The site to be bound on this HMA domain-containing protein from Lactobacillales poses a problem of mixed chemistry. Its helices and loops set acidic side chains beside lysines, small hydrophobic residues and exposed backbone. A binder must displace water from this surface and compensate the polar groups that it buries.

The target, which may be one domain of the protein: MKQEIFVEGIKCEGCAKGVKEKFESVKGVESVSVDLKSKKVTVNAQSIVDKATFDAVLEGTKYSVVE

The starting binder, a nanobody (VHH): QVQLVESGGGLVQPGGSLRLSCAASGITSINYTMGWYRQAPGKQRELVARSRHNGGTEYADSVKGRFTISRDNDKSTVYLQMNSLKPEDTAVYYCNIRWFDIDEGEARESWGQGTQVTVSS

In silico complex, binder last:
């Protein structure tokens, strides 16, 4: 199952790596890729994960999930 | 186990003000979101305001400019200042806290018991 999630605050490769690592900690997530230009994060998971979960995992960071 | 205690509800006249408080206990994470939701009879619970760990805030369109959320991280407490209250603001207001449980890889949340706000002439 693939989801596209837009994340504000990604400005560099280090930011992209940080977001990828955070999203990979979510239960059921199999792989994550980040497109730095578009701020688009593509998540492959066993099932669709509520966007609120990705928002919660970013808590405490400068990144936030955009609608 | 996280527990939330709400206070500050009551009966006020239209145009009046109330300040809600919600204190969290038992929270072990430093990164959490707290917010207020409300539910009027026969309606779905809706977000009123949210205060993020990083200081970001979100408001429902119907309360923008009238309600202000703030938090005191030292006390694990969130406040909702409600000004220019209208009869349509009448509802039970629920405090919510949400965090990510790293060990389980899942979001967790807890709700308060609710506090009644009634705006009536």
């Amino acid at each position: 199952m693939k989801q596209e999630i837009f994340v504000e605050g990604i400005k560099c490769e280090g930011c992209a790596k940080g977001v990828k690592e955070k999203f990979e900690s979510v239960k059921g997530v199999e792989s994550v890729s980040v497109d730095l230009k578009s701020k688009k994060v593509t998540v492959n998971a066993q099932s669709i994960v509520d966007k609120a979960t990705f928002d919660a995992v970013l808590e405490g960071t400068k990144y936030s999930v955009v609608e | 186990q996280v527990q939330l205690v709400e206070s500050g509800g009551g009966l006020v006249q239209p145009g009046g003000s109330l300040r809600l408080s919600c204190a969290a206990s038992g929270i072990t994470s430093i990164n959490y979101t707290m917010g207020w939701y409300r539910q009027a009879p026969g309606k779905q619970r809706e977000l009123v305001a949210r205060s993020r760990h990083n200081g970001g805030t979100e408001y429902a369109d119907s309360v923008k400019g009238r309600f202000t959320i703030s938090r005191d991280n030292d006390k694990s407490t969130v406040y909702l200042q409600m000004n220019s209250l209208k009869p349509e603001d009448t509802a039970v207001y629920y405090c919510n806290i949400r965090w990510f449980d790293i060990d389980e890889g899942e979001a967790r949340e807890s709700w308060g018991q609710g506090t009644q706000v009634t705006v009536s002439s």

All structures and binding outcomes here are computed predictions, not measurements. Residues are numbered sequentially along each chain, not by an antibody scheme. Every change is in the binder, and each mutant is made from and compared with the parent, the best design so far.

At the start, the binder's CDR1 and CDR2 loops lie near target E59 and G60, CDR2 and CDR3 both reach target D55, and CDR3 continues across target A56 and V26 to K27.

The first mutant changes R to P at position 52 in CDR2, where the arginine forms a salt bridge with target D55. It is predicted to bind worse, and the parent stays. The complex cannot be modelled with confidence, but proline removes the charge and restricts the backbone, and either could be responsible.

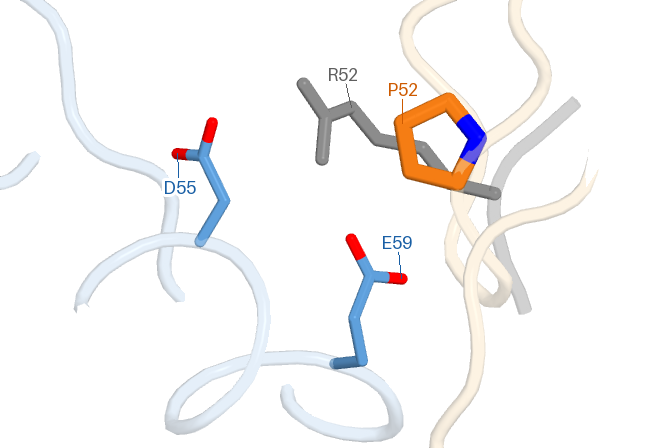
R to P at position 52, with the old side chain gray, the new one orange, and target D55 and E59 blue. Throughout, dashed lines are the polar contacts of just the one model drawn; the description keeps to bonds found in a majority of the models.

Changing R to N at position 52 replaces the same partner of target D55 with a neutral amide. This is predicted to weaken binding, again without a reliable pose. Asparagine lacks proline's backbone constraint, so the loss of charge and reach is the likelier common cause.

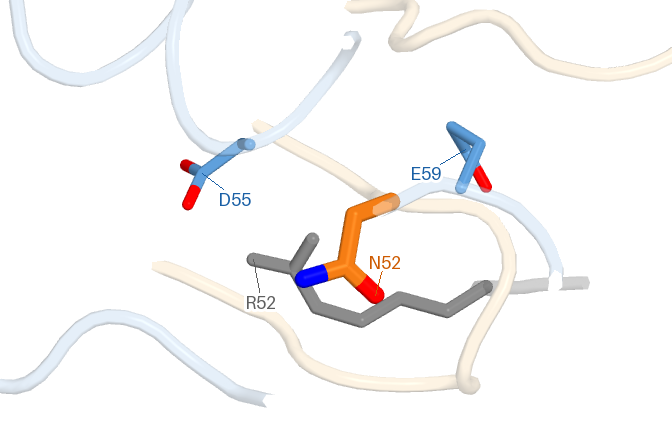
R to N at position 52, beside target D55 and E59.

One mutant combines N to P at position 31, F to H at position 100 and G to T at position 105. In the parent, N31 rests on target E59 and G60, F100 covers target V26, A56 and V57, and G105 hydrogen-bonds with target K27, backbone to backbone. The mutant is predicted to bind worse and is dropped. Its placement is uncertain. Polar histidine may suit the hydrophobic patch poorly, but the three changes cannot be separated.

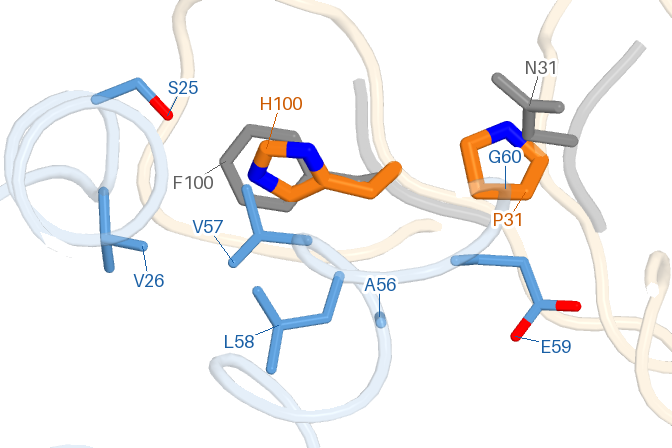
F to H at position 100 and N to P at position 31, overlaid on the parent's pose near target V26, A56, V57, E59 and G60.

Next come R to Y at position 52 and R to H at position 98 in CDR3, replacing arginines that both pair with target D55. Binding is predicted to weaken. No dependable structure results, though an acid that trades cationic partners for largely neutral rings is a plausible cause.

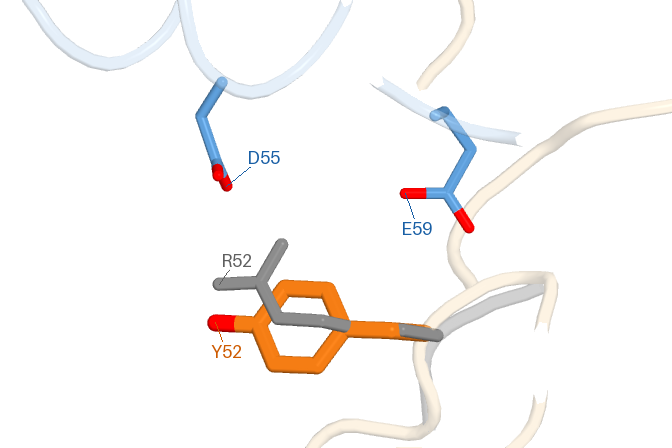
R to Y at position 52, overlaid on the parent's pose with target D55 and E59.

The single change of R to V at position 98 replaces the CDR3 partner of target D55 and leaves binder R52 in place. This mutant is predicted to bind worse. Its contacts are uncertain, but valine cannot pair with an acid, and the result suggests that R52 does not make up for R98.

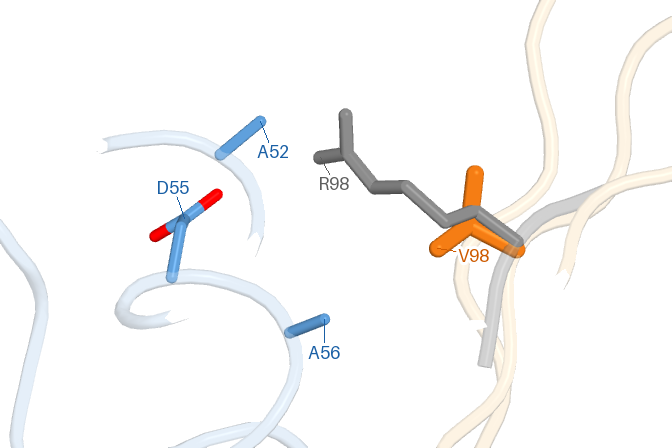
R to V at position 98, overlaid on the parent's pose with target A52, D55 and A56.

Further along CDR3, R to V at position 108 alters a residue with no lasting target contact. The change is predicted to strengthen binding, and the mutant becomes the parent. Valine makes no steady contact either, and binder H53 stops packing against target G60. The contacts do not explain the gain.

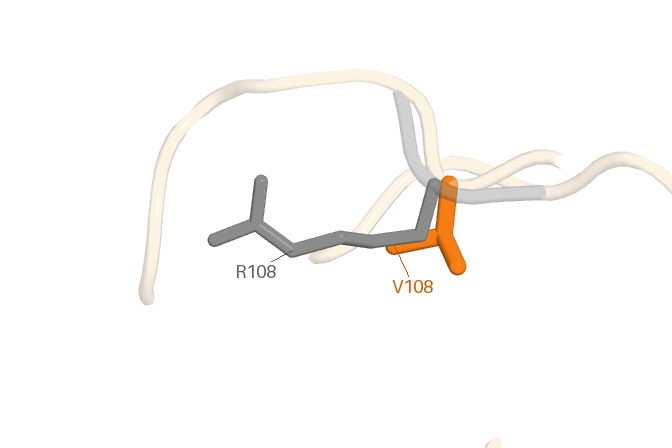
R to V at position 108, with no target residue close enough to draw.

Changing G to R at position 105 adds a side chain where the binder has only a backbone hydrogen bond with target K27. This mutant is predicted to bind better and is carried forward. Arginine keeps that bond, lies along target S25, V26 and K27, and hydrogen-bonds to the backbone of S25 and V26. Its long stem and donor-rich tip probably outweigh the packing lost between binder N31 and target G60, and between binder F100 and target S25.

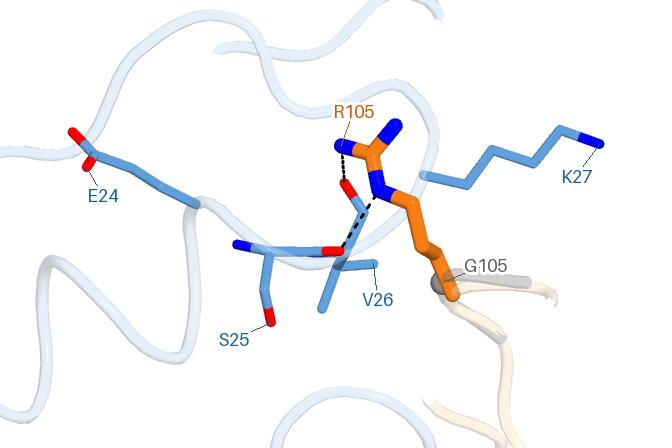
G to R at position 105, beside target E24, S25, V26 and K27.

With R to P at position 105, a ring replaces the arginine lying along target S25 to K27. The mutant is predicted to bind far worse, so arginine stays. There is no trustworthy pose to inspect. Proline lacks both arginine's reach and a backbone NH, so it may disturb even the main-chain pairing that glycine allows.

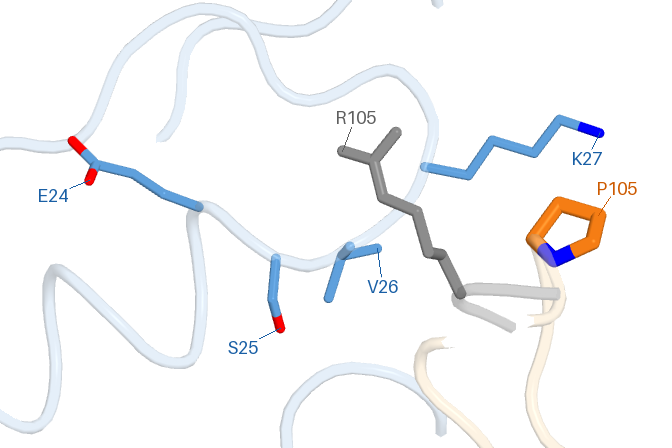
R to P at position 105, overlaid on the parent's pose with target E24 to K27.

In CDR2, R to Y at position 50 replaces a residue that only grazes target E67. The change is predicted to weaken binding and is not kept. The mutant's placement is unresolved. Charge may matter here even without close contact, or the ring may fit badly.

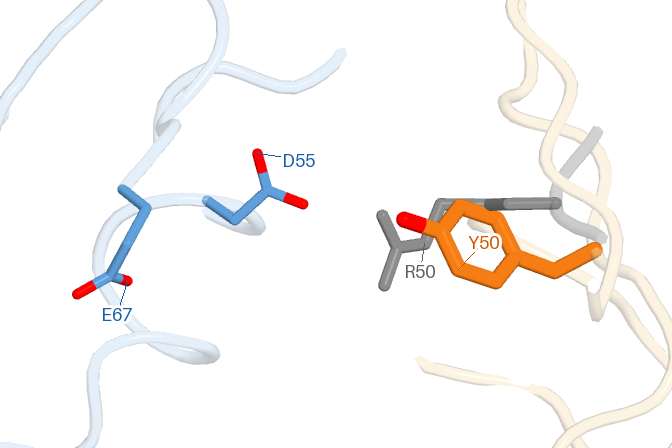
R to Y at position 50, near target D55 and E67.

The change of E to Q at position 106 neutralizes a CDR3 side chain that now just brushes target K27. Predicted binding is about the same, and the parent is retained. Glutamine settles against K27, which suggests that the negative charge brings little net benefit despite the nearby lysine.

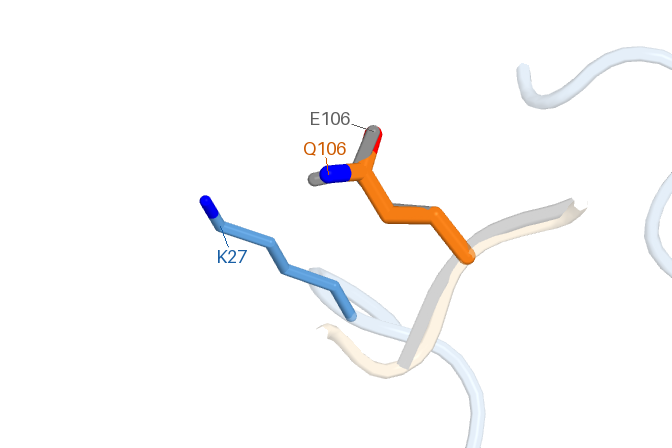
E to Q at position 106, beside target K27.

Another mutant pairs N to K at position 54 with R to K at position 98. Binder N54 lightly touches target E59 and T61, while R98 lies over target A52 and A56 and forms its salt bridge with D55. The pair is predicted to weaken binding greatly, and no reliable pose emerges. Lysine keeps the charge but lacks arginine's flat, hydrogen-bonding guanidinium group. That may matter at 98, although the change at 54 could also be responsible.

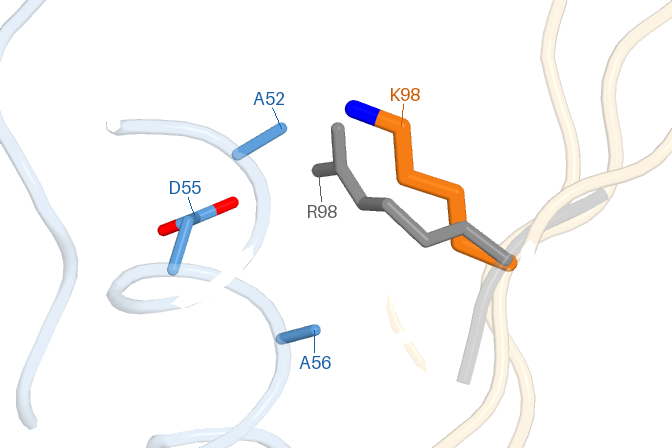
R to K at position 98, overlaid on the parent's pose with target A52, D55 and A56.

In CDR1, N to Q at position 31 accompanies T to A at position 33. The asparagine packs against target E59, and the threonine hydrogen-bonds to it. This mutant is predicted to bind better and becomes the parent. Q31 only skims target E59 and G60, and A33 scarcely reaches E59. These lighter contacts do not account for the gain, but the threonine's bond appears dispensable.

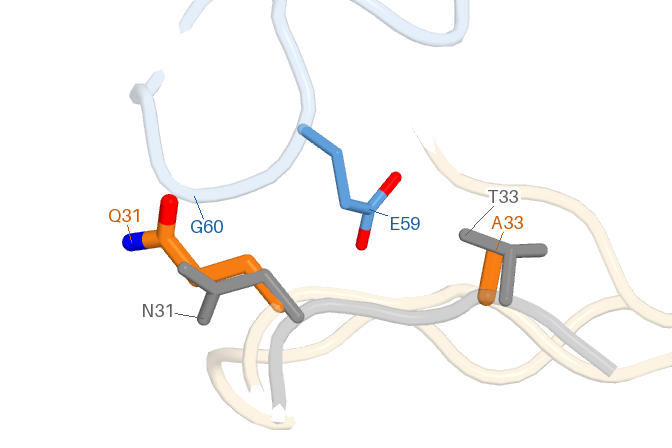
N to Q at position 31 and T to A at position 33, near target E59 and G60.

Changing R to F at position 98 puts an aromatic ring where arginine contacts target A52, D55 and A56. Binding is predicted to be far weaker, and the parent stands. Phenylalanine retains only the packing on A56, and binder R50 also loses a salt bridge that it makes with target E67 in the parent. As with valine, a nonpolar side chain seems unable to replace the pairing with D55.

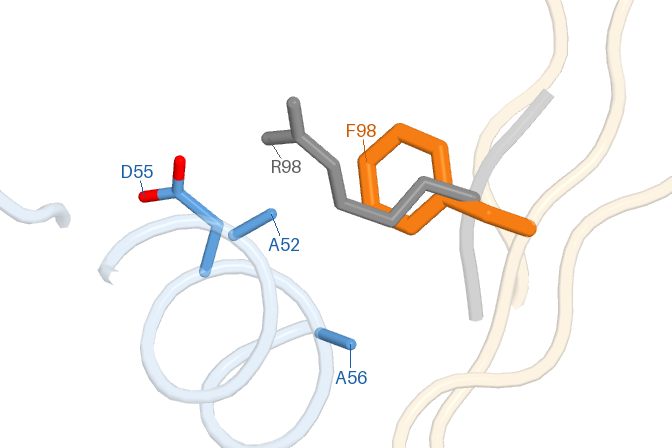
R to F at position 98, beside target A52, D55 and A56.

The change of E to Y at position 106 replaces a glutamate with no persistent target contact in the current parent. It is predicted to strengthen binding and is kept. Tyrosine packs against target V49 and T53 and hydrogen-bonds to the backbone of D50. Binder R98 also gains a salt bridge with target E67, and binder A107 a backbone hydrogen bond to target T53. Since glutamine makes little difference here, the gain probably comes from the ring and its hydroxyl more than from removing the charge.

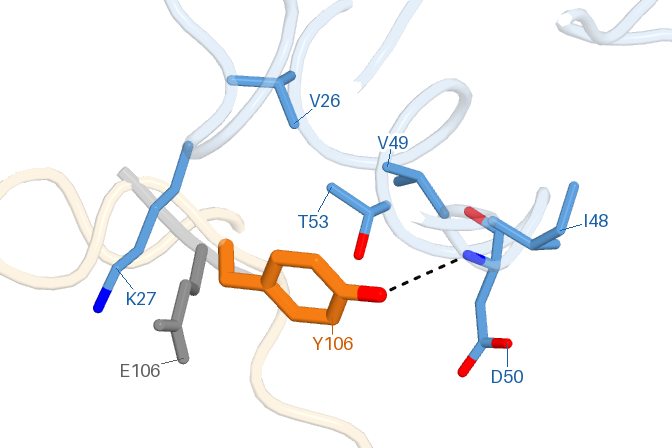
E to Y at position 106, among target K27, V49, D50 and T53.

Now E to Q at position 58 is combined with R to Y at position 105. Binder E58 has marginal contact with target S64, while R105 bonds to the backbone of target S25 and K27 and rests on V26 and K27. The mutant is predicted to bind far worse and is discarded. Q58 only grazes target S64 and V65, and binder R98 regains packing on target A56. Y105 holds on to target K27 but loses S25 and V26. That loss is the likelier cause, though neither change is tested alone.

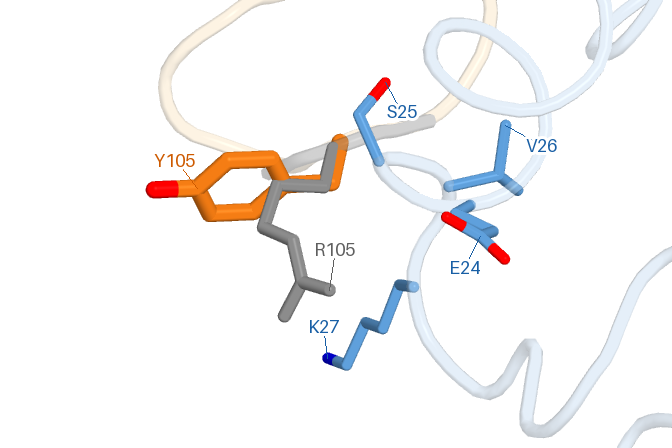
R to Y at position 105, beside target E24 to K27.

A triple mutant carries H to S at position 53, G to R at position 56 and E to L at position 104. Binder H53 packs against target E59 and bonds to it through the backbone, G56 has no stable contact, and E104 hardly reaches target K27. The mutant is predicted to bind better, and all three changes enter the parent. S53 keeps histidine's contacts and adds a hydrogen bond to E59. R56 bonds to the backbone of target T61 and Y63 and lies against K62. L104 remains peripheral, while binder R98 picks up packing on target A56. The new CDR2 hydrogen bonds plausibly help, but no single change can take the credit.

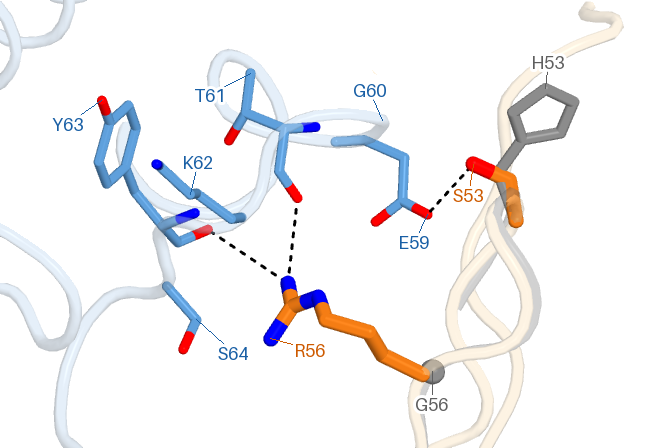
H to S at position 53 and G to R at position 56, along target E59 to S64.

With R to T at position 52, a short polar residue replaces an arginine that now bridges target D55 and E59. This is predicted to weaken binding, so the parent stays. Threonine makes only glancing contact with E59. Binder R50 loses target E67, and binder R56 loses target T61 and K62. New contacts from binder Q31 to target E59 and binder S53 to the backbone of target G60 apparently fail to compensate. R52 may therefore help position its neighbours as well as pair with the acids.

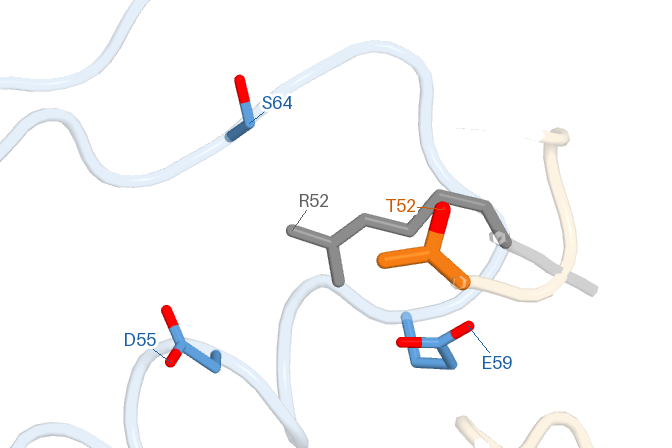
R to T at position 52, near target D55, E59 and S64.

Changing R to G at position 56 and R to G at position 105 restores the starting glycines where arginines engage target T61 to Y63 and S25 to K27, respectively. The mutant is predicted to bind far worse and is set aside. G56 has no steady partner, and G105 keeps only its backbone bond with K27. Binder Y106 also loses target V49 and D50, although binder S53 gains a bond to the backbone of target G60. Together, the arginines seem to secure separate edges of the site.

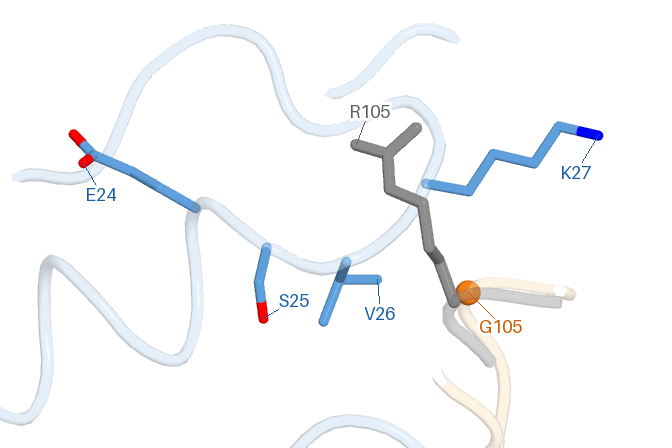
R to G at position 105, beside target E24 to K27.

The change of A to V at position 107 enlarges a residue that packs against target T53 and bonds to it through the backbone. Predicted binding is essentially unchanged, and alanine stays. Valine keeps those contacts and reaches target A52 and A56, but binder R98 loses its packing on A56. One side chain may simply take over surface that another already covers.

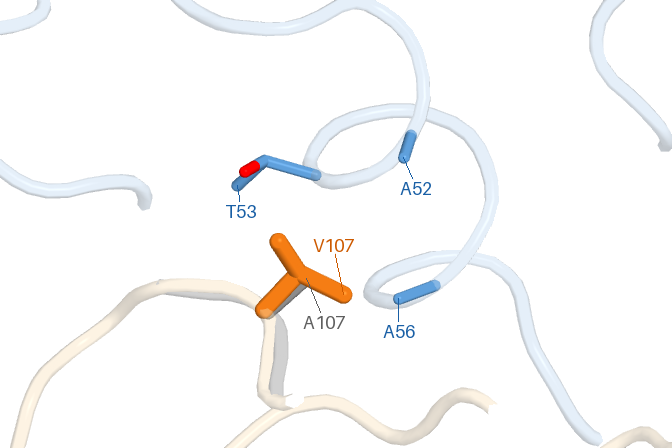
A to V at position 107, beside target A52, T53 and A56.

The best design is thus the parent produced by the changes at 53, 56 and 104. It differs from the start by Q31, A33, S53, R56, L104, R105, Y106 and V108, and it is predicted to bind far better, with a confidently modelled interface.

Its sequence: QVQLVESGGGLVQPGGSLRLSCAASGITSIQYAMGWYRQAPGKQRELVARSRSNGRTEYADSVKGRFTISRDNDKSTVYLQMNSLKPEDTAVYYCNIRWFDIDLRYAVESWGQGTQVTVSS

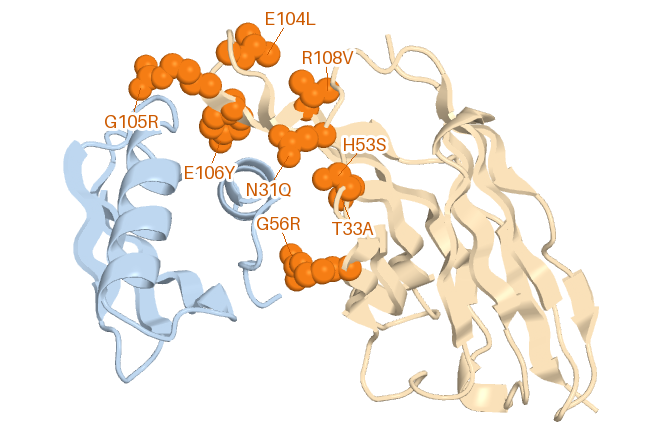
The whole final complex, with the target pale blue, the binder pale orange, and side chains that differ from the start as orange spheres.

For this target, the predictions favor arginines at binder positions 50, 52 and 98, facing the acidic group of target D55, E59 and E67. Framework Y37 of the binder also hydrogen-bonds to E67, though its contribution is untested. Around this centre, they favor side chains that can donate hydrogen bonds. The clearest case is binder R105, on the target backbone near S25. Binder S53 at target E59 and binder R56 on the backbone of target T61 and Y63 fit the pattern, but their evidence comes only from combined changes.

The less polar surface is covered by aromatic residues. Tyrosine is favored at binder position 106, against target V49 and T53, while binder F100, never changed alone, covers target V26, T53, A56 and V57. Binder position 107 accepts alanine or valine, and the combination of Q31 and A33, like V108, is favored for reasons the contacts leave open.

The predictions argue against replacing the acid-facing arginines with neutral residues, whether small or aromatic, and against proline at binder positions 52 and 105. They give no support to lysine at 98 or tyrosine at 105, although each appears only alongside another change. Nor do they favor arginine everywhere, as position 108 shows: it is expected to help where its tip can reach a carboxylate or exposed backbone on the target.